The target was the cytochrome c oxidase copper chaperone from Agaricomycetes.

Target sequence: MFASISSWWGGSTPAAPEKPYDPTDPKQNPLNPKGLKPCCACPETKSARDDCFLKANPGEADEKCKELVQKHIACMRGYGFKI

Starting minibinder sequence: GLEVRLYADSNNNLILEVREGDDVVRHTVSKAQPYHSYEIEVLAAGPVLTVKVIDRTLGRIIHMDDFAVKSKPSDVRRPLDGYARLNQ

Modelled complex:
Amino acid sequence: MFASISSWWGGSTPAAPEKPYDPTDPKQNPLNPKGLKPCCACPETKSARDDCFLKANPGEADEKCKELVQKHIACMRGYGFKI
Amino acid sequence: GLEVRLYADSNNNLILEVREGDDVVRHTVSKAQPYHSYEIEVLAAGPVLTVKVIDRTLGRIIHMDDFAVKSKPSDVRRPLDGYARLNQ
């Protein structure tokens, strides 16, 4: 029996975890030579995203904060986090 | 495997814990508020786990953070483990 998981191979969206990948290890991820952790790699976009969610009503937060989430994702991708 | 837990420690700190095998990361979110109920929302995207901590009593998100993970976590949204009573 086998399972097809083709949909998670989206072109710009990383989803290829058939083996462990450590984005904080500079040997595995040269875009992150300092080995920054996800909490800390993109502090400005993280703060903007987090502040938006902390201020928004939970039912409205996803739509209101969507652009800030995308900006943070873009910054994280610059550090080699395959999100 | 991968586990995400939210609990109050002996000093009444609300702790967010992410465990992957033997690797454990803990963050203090806040002081635990008496008689409040809490919930976590977990979203996995590749090597990153994003966690929201929700104070259900206030109806507000009180913390967000991102964690590195090596395993492929399920996309799981779970209520607070054990439905914590932080003060009786």

All structures and binding outcomes reported here were computed rather than measured.

With R to K at position 60, D to K at position 65 and K to F at position 70, the binder was predicted to bind far less avidly than the starting design. Binder R60 had hydrogen-bonded to the backbone of target L54 and K55, D65 had formed a salt bridge with target K46, and K70 had rested against target D22. The variant could not be placed reliably. A lysine facing target K46 may have been repelled, but no mutation was isolated. The starting design remained the incumbent.

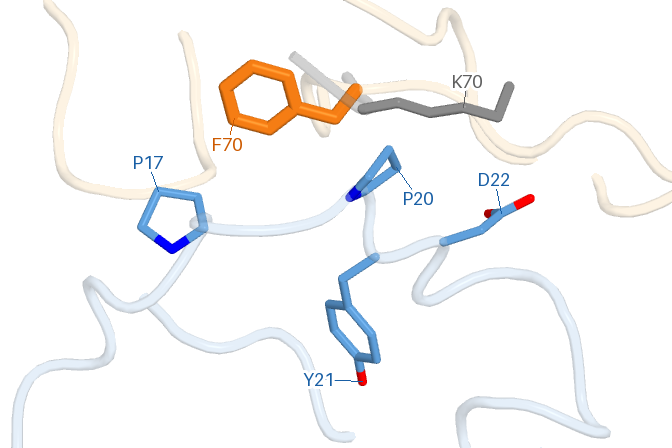
K to F at position 70, laid onto the earlier pose, with the old side chain gray, the new one orange and target P17, P20, Y21 and D22 blue. Each close-up shows one of several predicted models, with close polar atoms joined by dashes; the text goes by what most predictions agree on, which may be fewer bonds.

D to K at position 65, A to M at position 68 and K to R at position 70 greatly weakened predicted binding. Binder A68 had sat against target P38, and no dependable pose showed where methionine went. The charge reversal opposite target K46, shared with the previous variant, was a plausible but unproven cause.

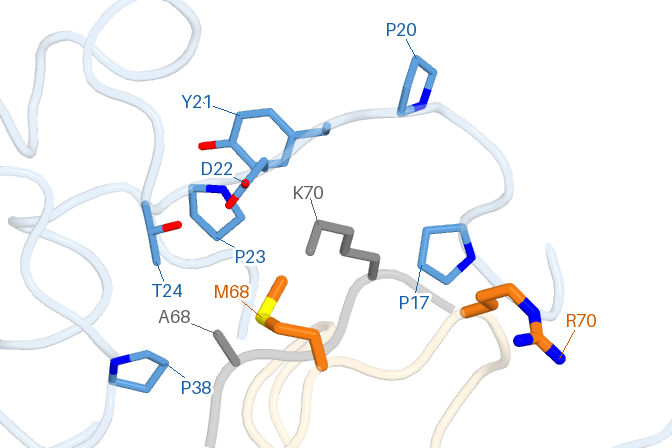
A to M at position 68 and K to R at position 70, with target Y21, D22, P23 and P38.

The variant with A to R at position 45 was predicted to bind more strongly and became the incumbent. On this binder strand, alanine had reached only target I83, whereas arginine also reached I73 in a target helix. Its long aliphatic stem probably covered more of this hydrophobic patch. The pose shifted, and binder R60 lost its hydrogen bond to the backbone of target K55.

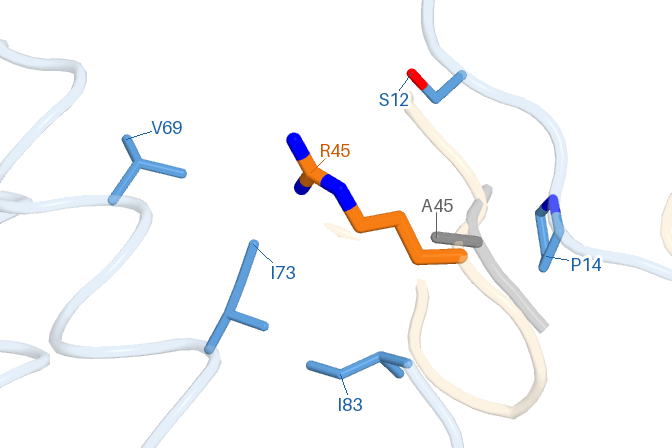
A to R at position 45, with target V69, I73 and I83.

The variant with G to Y at position 46, I to L at position 62 and D to E at position 66 bound far worse in the prediction, and its placement was uncertain. Binder G46 and I62 had only grazed target K82 and L54, respectively. Binder D66 had packed against target P38, paired with R49 and hydrogen-bonded to H72. The longer glutamate might have upset that geometry, though replacing the loop glycine could equally have been responsible.

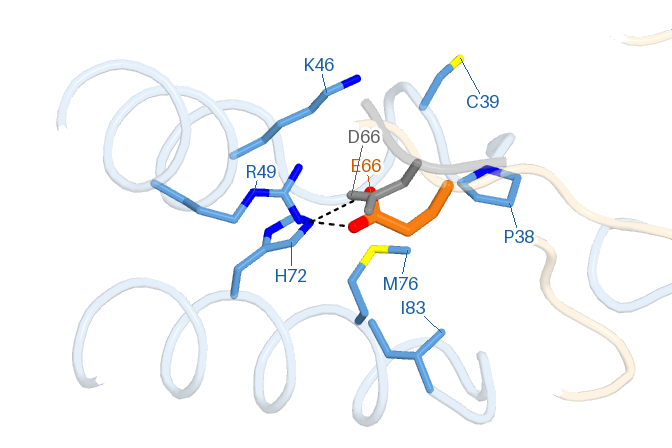
D to E at position 66, with target P38, R49, H72 and M76.

With M to F at position 64, R to T at position 78 and P to Y at position 79, the binder was expected to bind less avidly. Binder F64 covered target R49, D50 and F53, as methionine had. Position 78 traded packing against target W9 for a glancing touch on I5, and position 79 still had no consistent partner. In the shifted pose, binder K70 gained a salt bridge with target D22, but binder D65 approached the like charge of target D50, which may have contributed to the loss.

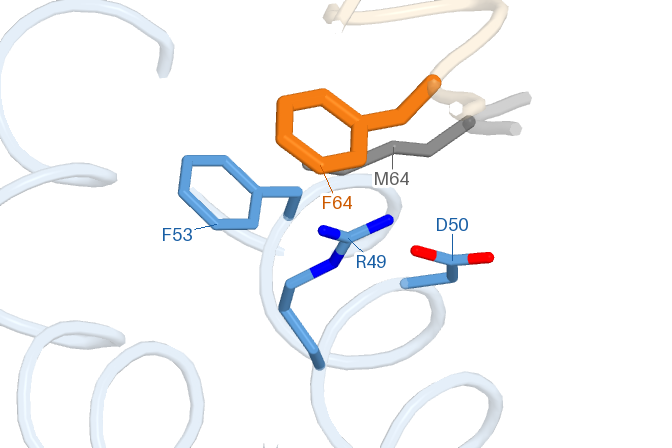
M to F at position 64, with target R49, D50 and F53.

L to H at position 43, K to I at position 52 and I to L at position 61 sharply weakened modelled binding and left no trustworthy pose. Binder K52 had lain against target F53 and paired with D62, while binder I61 had touched target F53 and P58. Binder L43 had made no lasting contact. Disturbed packing around target F53 or a less stable binder sheet could have explained the result.

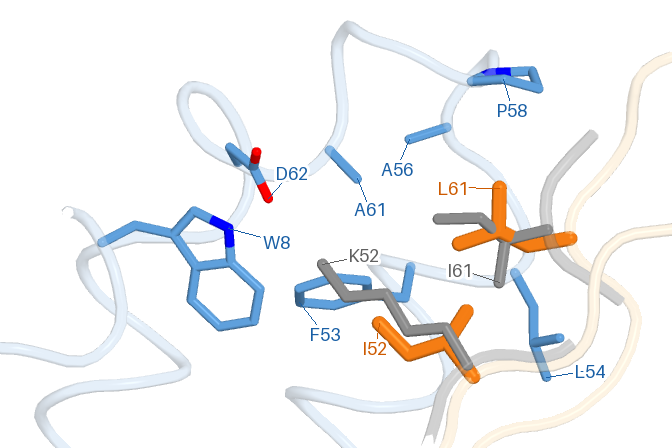
I to L at position 61 and K to I at position 52, with target F53, L54, P58 and D62.

The variant with P to D at position 47 was computed to bind more strongly and replaced the incumbent. The binder's loop proline had touched target P23 and K82. Aspartate kept both, added target Y21 and F81, and hydrogen-bonded to the K82 backbone, including through its own main chain. Proline lacks an amide hydrogen and restricts the backbone, so removing it plausibly allowed this pairing. As the pose shifted, binder R45 left target I73 and binder V48 left target P38.

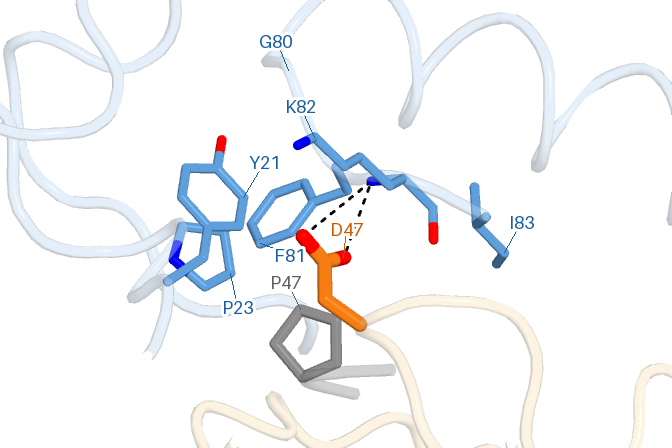
P to D at position 47, with target Y21, P23, F81 and K82.

The variant with V to E at position 25, D to F at position 47 and I to T at position 61 bound far better in the prediction, and all three mutations entered the incumbent. Binder E25 met the oppositely charged target K37, where valine had found no steady partner. Binder F47 retained only the packing and main-chain pairing with target K82, and binder T61 skimmed target F53 and L54 where isoleucine had packed against F53. The pose moved, bringing binder H27 onto target C39, returning R45 to target I73 and shifting V48 from target F81 to M76. The gain may have come from this reseating, but no single mutation could be credited.

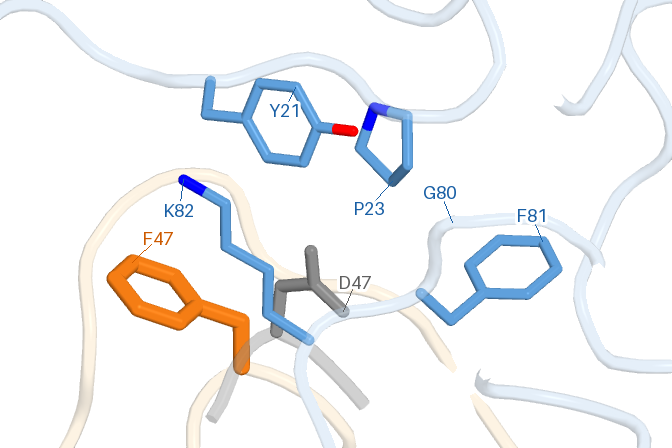
D to F at position 47, with target Y21, P23, F81 and K82.

With H to I at position 63, the binder was predicted to bind less avidly. Both side chains merely brushed target L54, so the local contacts did not explain it. The effect may have been indirect, since binder V48 lost target M76 and binder D65 lost its salt bridge with target K46.

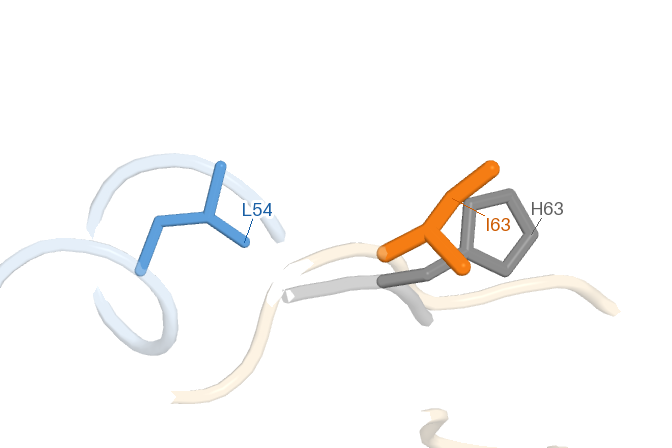
H to I at position 63, with target L54.

K to V at position 70 left predicted binding about as it was, and the incumbent stood. This binder loop lysine had packed against target Y21 and D22, with a main-chain hydrogen bond to the former and a salt bridge to the latter. Valine touched only target P20, suggesting that those interactions offered little net advantage.

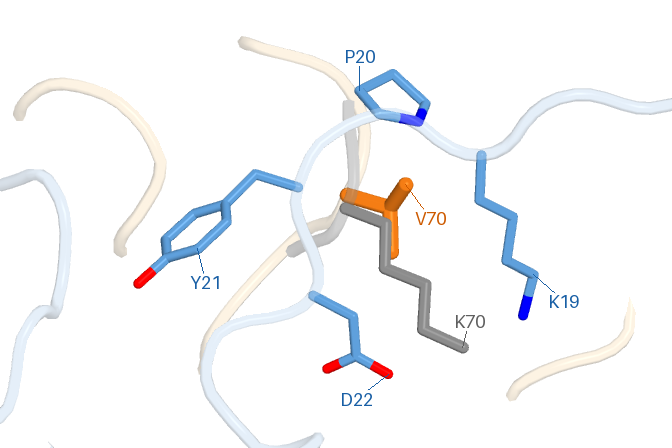
K to V at position 70, with target P20, Y21 and D22.

The variant with G to W at position 46 was expected to bind much less strongly. Where glycine had scarcely met target K82, tryptophan lay against it and target T13 through P17, hydrogen-bonding to the P14 backbone. However, the pose shifted, and binder V48, A68 and K70 lost their packing against target M76, P23 and Y21, respectively. The bulky ring apparently gained contacts at the expense of more useful ones.

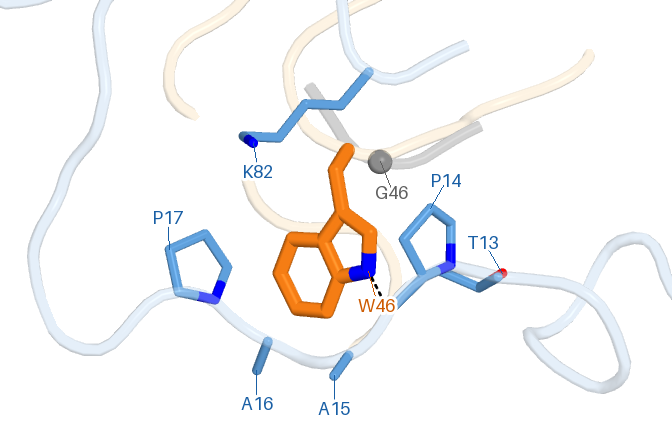
G to W at position 46, the old binder laid onto the new pose, with target T13 through P17 and K82.

The variant with K to L at position 70 bound about equally in the model and was not kept. Leucine touched target P20 and D22 without lysine's salt bridge or main-chain hydrogen bond, and binder A68 lost target P23. As with valine, the positive charge appeared dispensable.

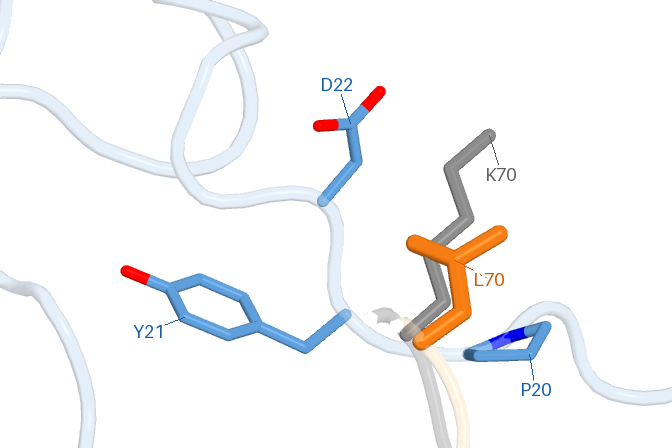
K to L at position 70, with target P20, Y21 and D22.

With E to W at position 25, R to W at position 45 and R to N at position 77, the binder was predicted to bind far less avidly. Position 25 lost target K37, W45 still covered target I73 and I83, and the previously unengaged position 77 grazed target W9. The shifted pose separated binder H27 from target C39 and broke the salt bridge from binder K70 to target D22. Release of the target's K37 to C39 loop may have mattered, although the mutations were not tested separately.

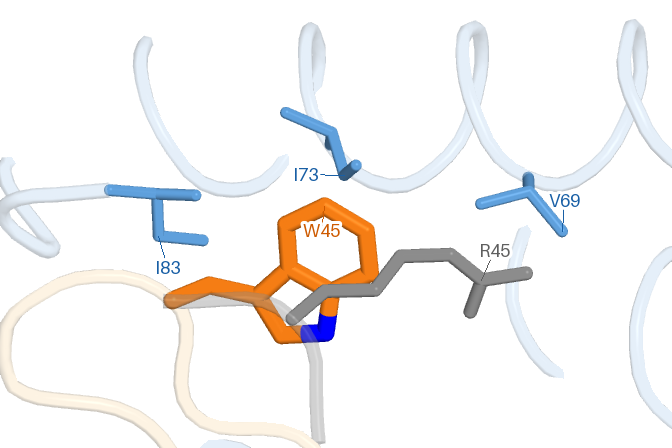
R to W at position 45, with target V69, I73 and I83.

G to D at position 46 weakened computed binding. Aspartate made fuller contact with target K82 than glycine had, but binder V48 again lost target M76. Together with the tryptophan result, this suggested that the binder loop needed glycine's small size or backbone freedom.

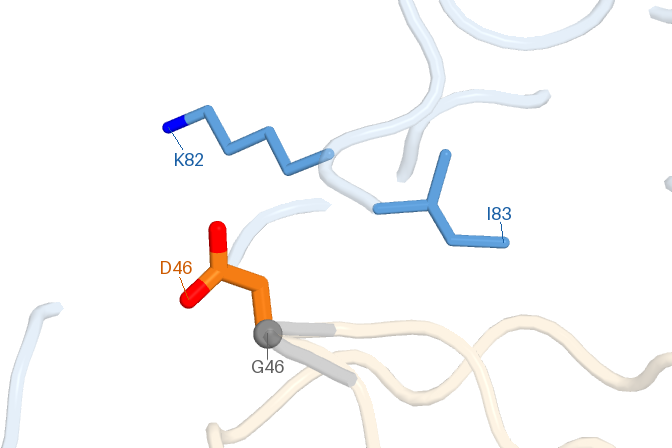
G to D at position 46, with target K82 and I83.

The variant with F to Y at position 47 was predicted to bind about as strongly, so phenylalanine stayed. Tyrosine preserved the packing and main-chain pairing with target K82 and added a hydrogen bond to target E18. Binder D65 lost its salt bridge with target K46, possibly offsetting that addition.

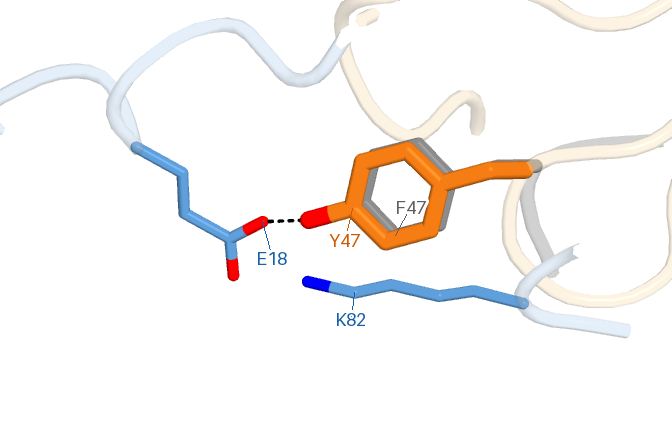
F to Y at position 47, with target E18 and K82.

The variant with V to F at position 48 bound worse in the prediction. On this binder strand, valine had fitted against target M76 and I83, and phenylalanine also reached P38 and F81. Yet binder H27 lost target C39, binder M64 lost its backbone hydrogen bond to target K46, and binder R45 left target I73 and came near the like-charged target R77. The ring was probably too large to fit without disturbing its neighbours.

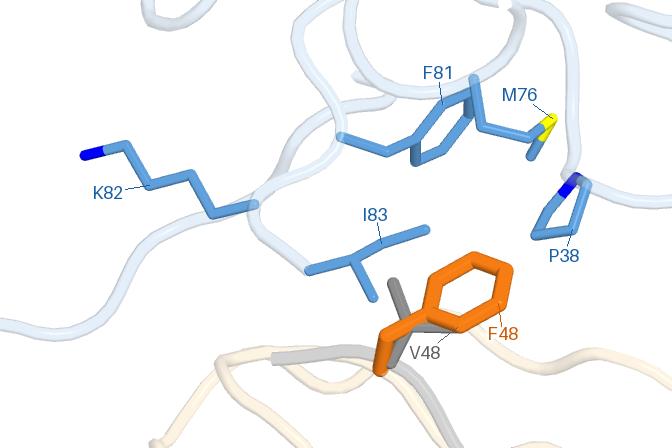
V to F at position 48, with target P38, M76, F81 and I83.

With A to Q at position 68, the binder was expected to bind much as before, and the incumbent was retained. Glutamine rested against target P23 and P38, as alanine had. Binder K70 lost its main-chain hydrogen bond to target Y21 and its packing against Y21 and D22, again implying a forgiving edge of the interface.

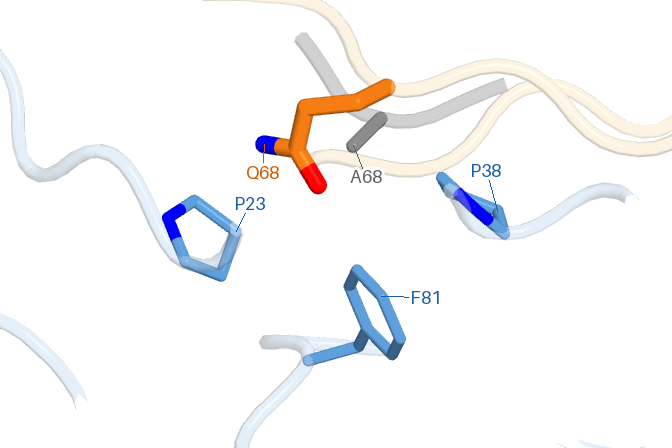
A to Q at position 68, with target P23, P38 and F81.

The best design overall carried V to E at position 25, A to R at position 45, P to F at position 47 and I to T at position 61. Its interface was modelled confidently, and its predicted binding ranked far above that of the start.

Final sequence: GLEVRLYADSNNNLILEVREGDDVERHTVSKAQPYHSYEIEVLARGFVLTVKVIDRTLGRTIHMDDFAVKSKPSDVRRPLDGYARLNQ

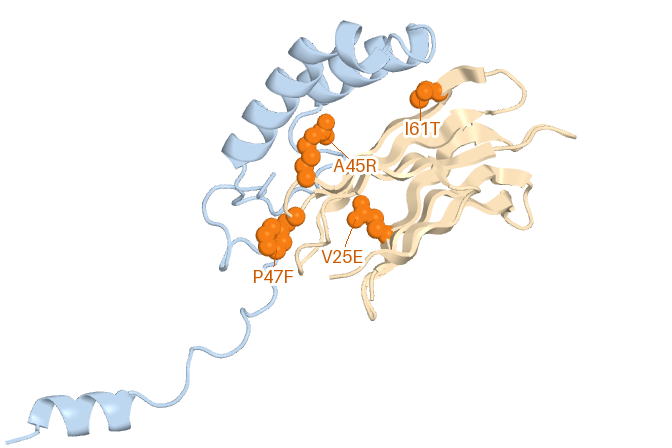
The whole final complex, with the target pale blue, the binder pale orange and side chains that differ from the start as orange spheres.

Overall, the predictions favored a binder that covered target I73, M76 and I83 with a long side chain such as arginine at position 45 and a compact valine at 48. Between them, they favored glycine at 46 and a residue at 47, such as phenylalanine or tyrosine, whose backbone could pair with target K82. The best design also placed E25 and H27 against target K37 and C39, K52 and M64 against target F53, and aspartates at 65 and 66 opposite target K46, R49 and H72, though none of these was tested alone. Binder position 68 tolerated glutamine, and 70 tolerated valine or leucine. The predictions argued against replacing binder G46, and against proline at 47, phenylalanine at 48, isoleucine at 63 and, less certainly, a positive charge at 65.